# A minibinder for a Nitrosomonas phosphohistidine phosphatase

The binder covers a patch of helices, loops and a strand on the surface of its target, a phosphohistidine phosphatase from Nitrosomonas. All structures and binding changes described here come from computation, and none is measured.

Target sequence: MDLILWRHAEARDGFPDASRELTEKGLKQSQKIARWLKPRLPTNTRIVVSPAKRTQQTVQALTFEFETLDQVGTGAMPHAVLTAINWPYDDNTTIVVGHQPTLGKIASFLLYGDDAGLSVRKGSIWWFGCRHRNGQENIVLRAVLTPEVI

Starting binder, 91 residues: MRRREVEVRFPLRIDEELLEEVRRRGGMRPVDEIEVEIDGERRRFRVSLFLPEGRREVFVFLFYRGSVSFVTLDDFDPNEENEIVVRVPID

Structure prediction before any mutation:
Amino acid sequence: MDLILWRHAEARDGFPDASRELTEKGLKQSQKIARWLKPRLPTNTRIVVSPAKRTQQTVQALTFEFETLDQVGTGAMPHAVLTAINWPYDDNTTIVVGHQPTLGKIASFLLYGDDAGLSVRKGSIWWFGCRHRNGQENIVLRAVLTPEVI
Amino acid sequence: MRRREVEVRFPLRIDEELLEEVRRRGGMRPVDEIEVEIDGERRRFRVSLFLPEGRREVFVFLFYRGSVSFVTLDDFDPNEENEIVVRVPID
């Protein structure tokens, strides 16, 4: 199972938090990442998005066909996100469009086995692969991209 | 260059106190470090657990110099040291 963590792009301050929208820069950040993703995503890609407006707008640069799950919303626990997307059991690629610190804690664990958390920049993606070998699983990091470098 | 795999075996006690602590810490955390001799060299691995929310499985992770391997345990004895077996790439 491949897992792509996608943090929402730059958003305006505002109230209520769930209604905060992307800035013009945030829309451009999302478009850059979406353009990179499109030719690289398998046809069986599942897309799971937080109900927050800024995450909805981020993924809309890629597609309007996605699932909204409260379980990947703000304040989600890292293991609850992985459980909600059925990681690592499914035979697909799954994109999670969500928030810090949750995404950074997932990344920190999958790379280093700790619970410290990593800095996942706004609009960036972290792409993990999971290879099954001889009844064992291996995790590989396939890509880390920020909008600023592409 | 082909990646070579070796079988790493180590004891781990997975009791209810440990499981409760891991759940309290977000279901994902380091729990041990082990040293294993491989090809005449002593190598140190971080042992971490992942506990899926609302499931009985326990995922045991071994981390070594950017290499990550794990096994899923459906059945283990909480009152004993369990023998954990993980195949890890070492190249």
């Amino acid at each position: 199972m491949d897992l792509i963590l996608w943090r929402h792009a730059e958003a305006r301050d505002g109230f209520p938090d769930a209604s905060r929208e992307l800035t013009e820069k945030g829309l451009k950040q999302s478009q850059k990442i979406a353009r990179w993703l499109k030719p690289r995503l398998p046809t069986n890609t599942r897309i799971v998005v937080s109900p927050a407006k800024r995450t909805q707008q981020t993924v809309q640069a890629l597609t309007f066909e996605f699932e909204t799950l409260d379980q990947v919303g703000t304040g989600a626990m890292p293991h609850a996100v992985l459980t909600a997307i059925n990681w690592p059991y499914d035979d697909n690629t799954t994109i999670v469009v969500g928030h810090q610190p949750t995404l950074g804690k997932i990344a920190s664990f999958l790379l280093y086995g700790d619970d410290a958390g990593l800095s996942v920049r706004k609009g960036s993606i972290w792409w993990f692969g999971c290879r099954h070998r001889n009844g064992q699983e291996n995790i590989v990091l396939r890509a880390v991209l920020t909008p600023e470098v592409i | 260059m082909r990646r070579r795999e070796v079988e790493v075996r180590f004891p781990l006690r997975i009791d209810e106190e440990l499981l409760e602590e891991v759940r309290r810490r977000g279901g994902m955390r380091p729990v041990d470090e082990i040293e294993v001799e491989i090809d005449g060299e002593r190598r140190r691995f971080r042992v971490s657990l992942f506990l899926p929310e609302g499931r009985r499985e326990v995922f045991v992770f071994l981390f070594y110099r950017g290499s990550v391997s794990f096994v899923t345990l459906d059945d283990f004895d909480p009152n004993e040291e369990n023998e954990i077996v993980v195949r890890v790439p070492i190249d």

At the start, the binder's Phe50, Phe59, Phe61, Phe63 and Phe70 lie across a largely hydrophobic surface that includes the target's Trp87, Pro88, Phe109 and Ile139. The binder's Val68 and Phe70 also pair backbone to backbone with the target's Ile139 and Glu137. Each mutant is built on the running best and compared with it.

## P30R

P30R is predicted to enhance binding. In the binder's second strand, Pro30 rests against the target's Asp114, whereas Arg30 makes a backbone hydrogen bond with the target's Gly113. Replacing proline frees a backbone NH, which may explain the gain, although binder Arg46 loses its salt bridge to Asp114. This mutant becomes the running best.

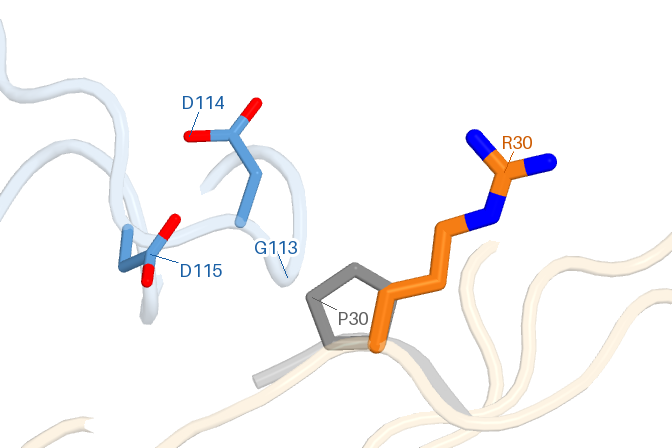
P30R beside the target's Gly113, Asp114 and Asp115, with the old side chain gray, the new one orange and target residues blue. Each close-up shows one of several predicted models, with close polar atoms joined by dashes; the text follows the consensus of the predictions, so the two can differ.

## V86F

For V86F, we'd expect much stronger binding than the running best's. Both side chains, in the binder's seventh strand, only graze the target's Gln136, so direct contact does not explain the gain. The effect may be indirect: binder Ser69 now hydrogen-bonds to Gln136, and binder Phe61 reaches the target's Leu110. V86F is carried forward.

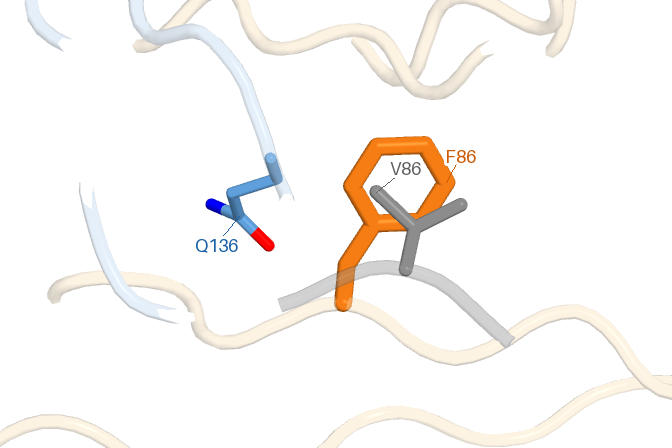
V86F near the target's Gln136.

## R43Y

With R43Y, the complex is predicted to form about as readily as before. Neither arginine nor tyrosine at this site in the binder's fourth strand keeps in contact with the target, which probably makes the loss of charge unimportant. The running best stands.

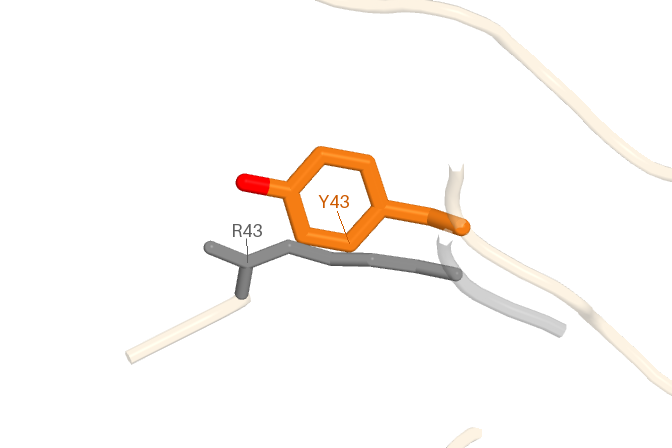
R43Y, with no target residue near enough to be drawn.

## S48D + F63Y

S48D + F63Y gives a much weaker binder in the model. Binder Ser48 sits against the target's Phe109 and Gly113 and hydrogen-bonds to the Gly113 backbone, while Asp48 scarcely reaches Gly113. Binder Tyr63 gains a hydrogen bond to the Phe109 backbone but loses the contact Phe63 has with the target's Leu111. A carboxylate may be costly beside this hydrophobic patch, though either substitution could be responsible. Neither is kept.

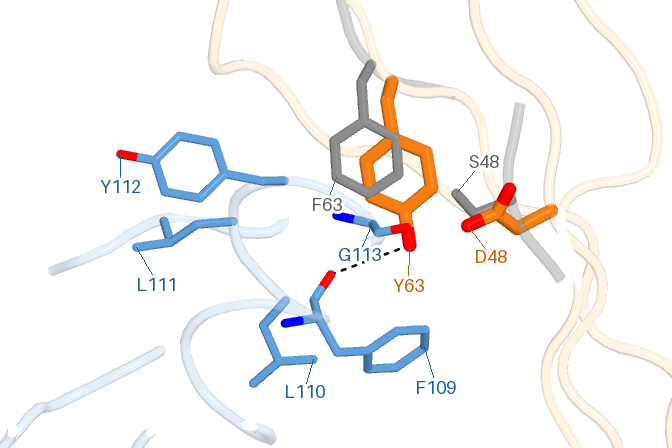
S48D + F63Y beside the target's stretch from Phe109 to Gly113.

## F50Y + F61L

F50Y + F61L leaves predicted binding about level. Binder Tyr50 retains the packing of Phe50 against the target's Leu82, Trp87 and Phe109, but not His79. The smaller binder Leu61 keeps Phe109 and gives up the target's Trp87, Leu110 and Ile139. This region seems to tolerate some reshaping when the side chains stay largely hydrophobic. The running best is unchanged.

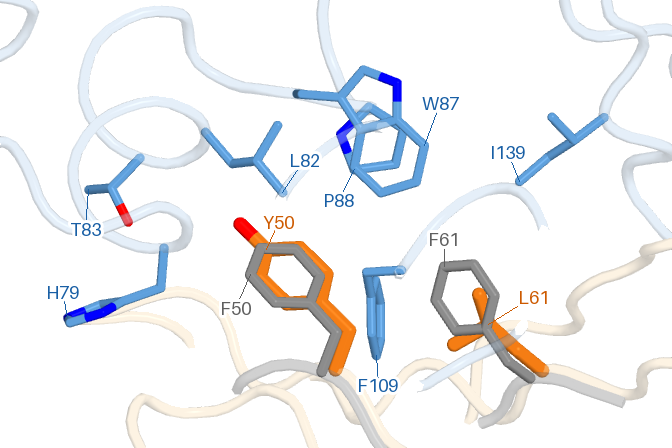
F50Y + F61L among the target's His79, Leu82, Thr83, Trp87, Pro88, Phe109 and Ile139.

## G26M

Predicted binding is essentially unaffected by G26M. This binder loop position keeps its backbone hydrogen bond to the target's His79, and the methionine adds packing against the target's Met77 and His79. The added contact brings no clear benefit, and Gly26 stays.

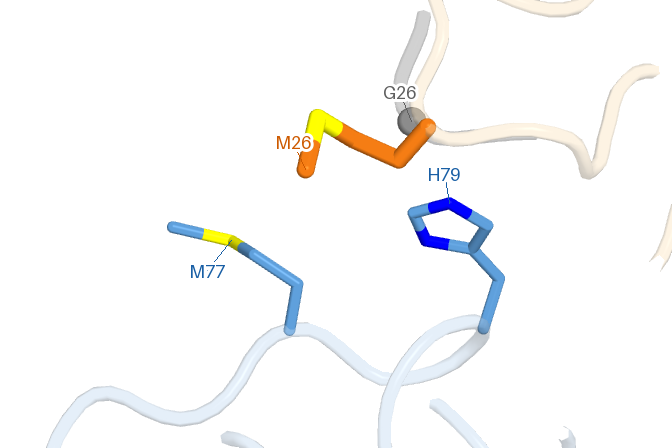
G26M next to the target's Met77 and His79.

## R30P + V58L

For R30P + V58L, we'd expect far weaker binding. In the running best, binder Arg30 only brushes the target's Gly113 and Asp114, and the restored proline brushes Gly113 and Asp115. Binder position 58 has no lasting target contact with either side chain. Elsewhere, binder Glu53 lets go of the target's Thr83. The direction agrees with the earlier gain from removing proline, but V58L may contribute. The pair is dropped.

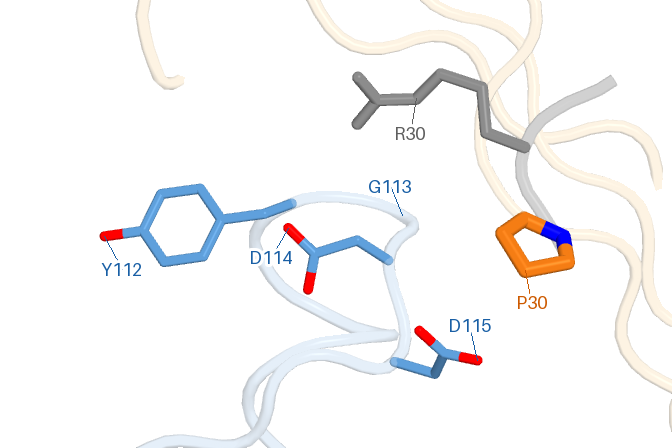
R30P near the target's Tyr112, Gly113, Asp114 and Asp115.

## S48R + F63V

If the binder takes S48R + F63V, the complex is predicted to form far less readily. Binder Arg48 still hydrogen-bonds to the target's Gly113 backbone but loses the serine's contact with the target's Phe109. Binder Val63 touches Gly113 without reaching the target's Leu111 and Tyr112, as Phe63 does. Poorer hydrophobic packing is a plausible cause, though the substitutions cannot be judged separately. Both are discarded.

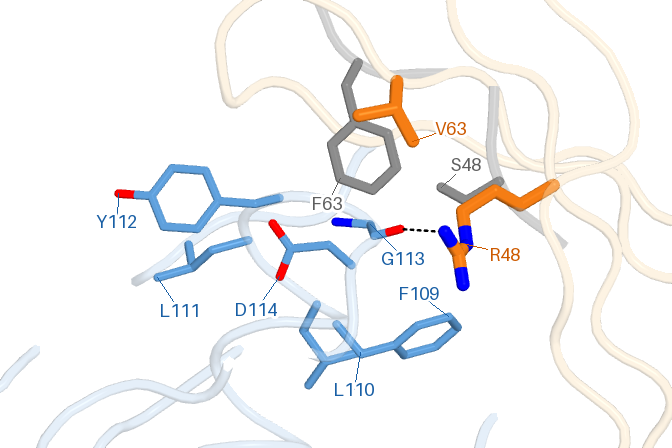
S48R + F63V beside the target's stretch from Phe109 to Asp114.

## S48I + F50D

S48I + F50D is a far weaker binder by prediction. Binder Ile48 touches the target's Phe109 but lacks the hydrogen bond to Gly113. Binder Asp50 abandons the target's His79, Leu82, Trp87 and Phe109 for a hydrogen bond to Tyr89, and the whole binder shifts. A short, charged side chain probably cannot replace a ring on this surface, although S48I may share the blame. The running best is retained.

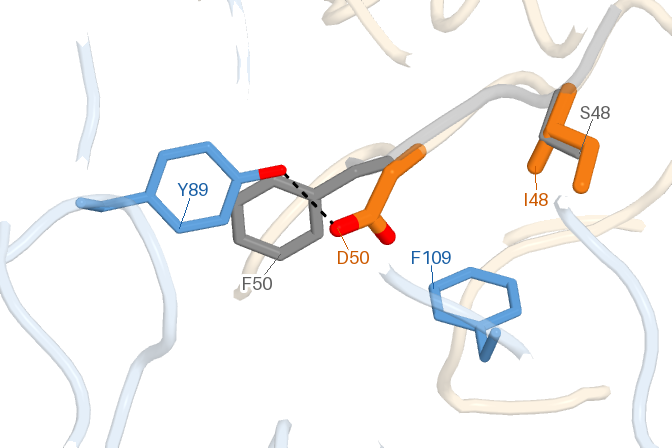
S48I + F50D with the target's Tyr89 and Phe109, the old binder overlaid on the new pose.

## R25Q + E53R

R25Q + E53R moves predicted binding neither up nor down to any clear degree. Helical binder Arg25 has only a glancing contact with the target's Asp115, and Gln25 has no persistent one. In a binder loop, Arg53 trades the glutamate's packing on the target's Ala80 for His79, while keeping the packing and backbone hydrogen bond at Thr83. That bond needs no particular charge, which may explain the tolerance. Neither substitution is adopted.

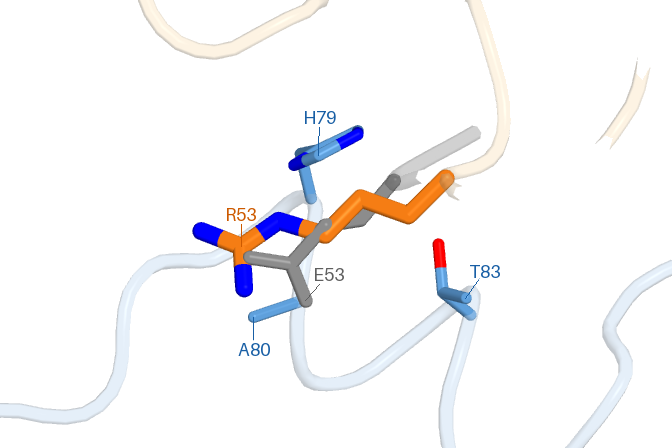
E53R near the target's His79, Ala80 and Thr83.

## R87Q

R87Q has little effect on modelled binding. Like the arginine, Gln87 in the binder's seventh strand lies against the target's Asn134 and makes a backbone hydrogen bond to Gln136, so the positive charge appears dispensable. Arg87 remains.

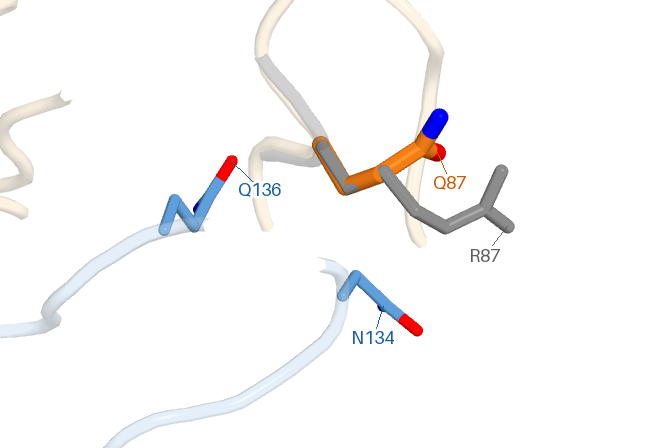
R87Q beside the target's Asn134 and Gln136.

## V31L + V71F

For V31L + V71F, we'd expect stronger binding than the running best's. Binder loop position 31 stays clear of the target before and after. In the binder's sixth strand, Phe71 packs against the target's Gln136, as Val71 does. The ring may cover that side chain more fully, but the contacts do not show which substitution helps. The pair joins the running best.

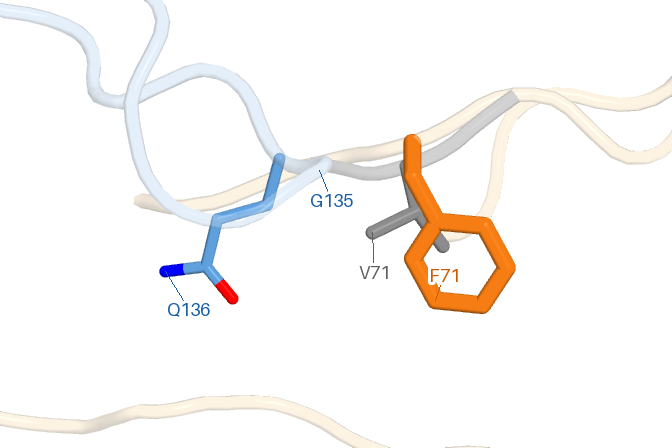
V71F beside the target's Gly135 and Gln136.

## R29S + F86H

With R29S + F86H, the complex is predicted to form much less readily. Binder Arg29 skims the target's Phe109 and Gly113, and Ser29 skims only Phe109. Binder His86 packs against the target's Gln136 and hydrogen-bonds to it, while binder Ser69 loses its own bond to that residue. The loss fits an indirect role for Phe86, but R29S could also account for it. The pair is set aside.

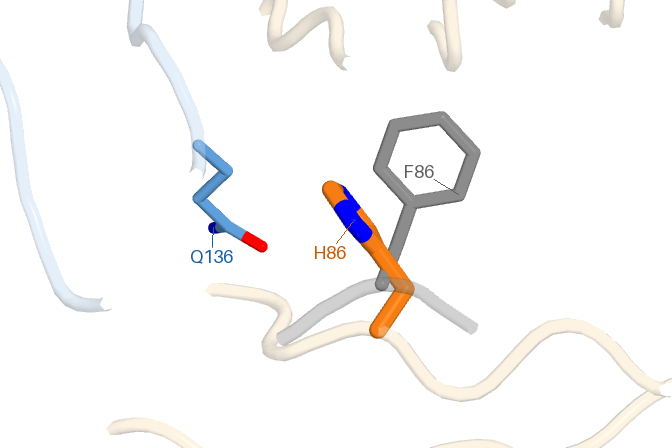
F86H next to the target's Gln136.

## E57M

E57M is a weaker binder in the model. Glu57, in a binder loop, hydrogen-bonds to the target's Tyr89, which methionine hardly touches. A carboxylate is a good partner for a tyrosine hydroxyl, and a new bond from binder Thr72 to Tyr89 apparently does not compensate. Glu57 is kept.

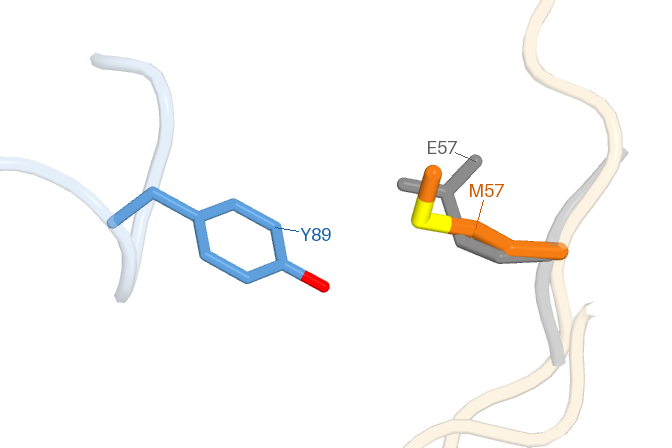
E57M near the target's Tyr89.

## V68Q

V68Q sends predicted binding downward. Binder Gln68 keeps the valine's packing on the target's Leu111 and Ile139 and its backbone pairing with Ile139, and adds a hydrogen bond to the Leu111 backbone. The contacts alone do not explain the decline. Valine may better suit both the strand and its nonpolar neighbours, and it stays.

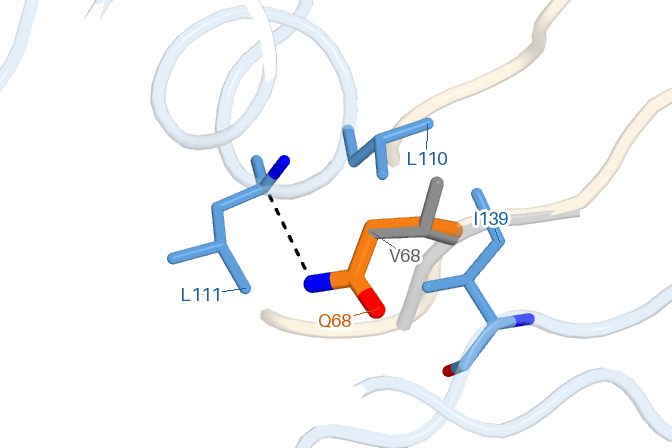
V68Q among the target's Leu110, Leu111 and Ile139.

## What the predictions favor

The best design overall carries P30R + V31L + V71F + V86F. It is predicted to bind far better than the starting binder, with a confidently modelled interface.

Final binder: MRRREVEVRFPLRIDEELLEEVRRRGGMRRLDEIEVEIDGERRRFRVSLFLPEGRREVFVFLFYRGSVSFFTLDDFDPNEENEIVFRVPID

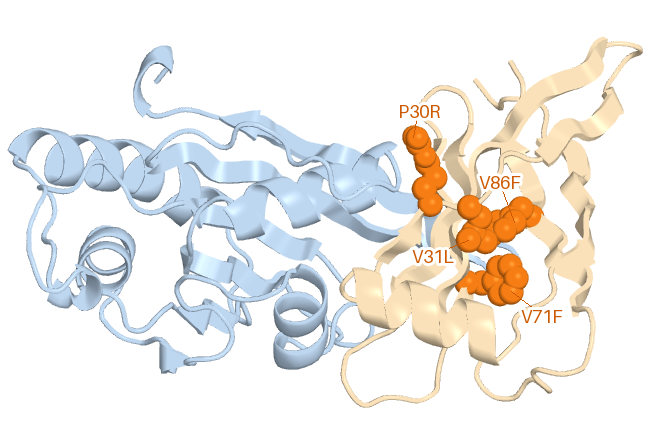
The final complex, with the target pale blue, the binder pale orange and side chains that differ from the start shown as orange spheres.

The predictions favor a hydrophobic binder face over the target's Leu82, Trp87, Pro88, Phe109, Leu111 and Ile139. Phenylalanines at binder positions 50, 59, 61, 63 and 70 supply it, with Tyr50 and Leu61 tolerated together. Small, polar Ser48 fits against the target's Gly113, and nonpolar Val68 joins Phe70 in pairing with the target's strand. At the rim, the model prefers a hydrogen-bond acceptor such as Glu57 for the target's Tyr89.

It also favors arginine over proline at binder position 30, phenylalanine over valine at 86, and Leu31 with Phe71. Binder positions 25, 26, 43, 53 and 87 look more permissive.

The main things to avoid are a polar replacement for Val68 and the loss of Glu57's hydrogen bond. Charged or bulkier residues at 48, aspartate at 50, and tyrosine or valine at 63 also look unfavorable, as do Ser29 with His86 and Pro30 with Leu58, though that evidence comes from paired substitutions. An extra hydrogen bond or packing contact does not by itself improve predicted binding to this target.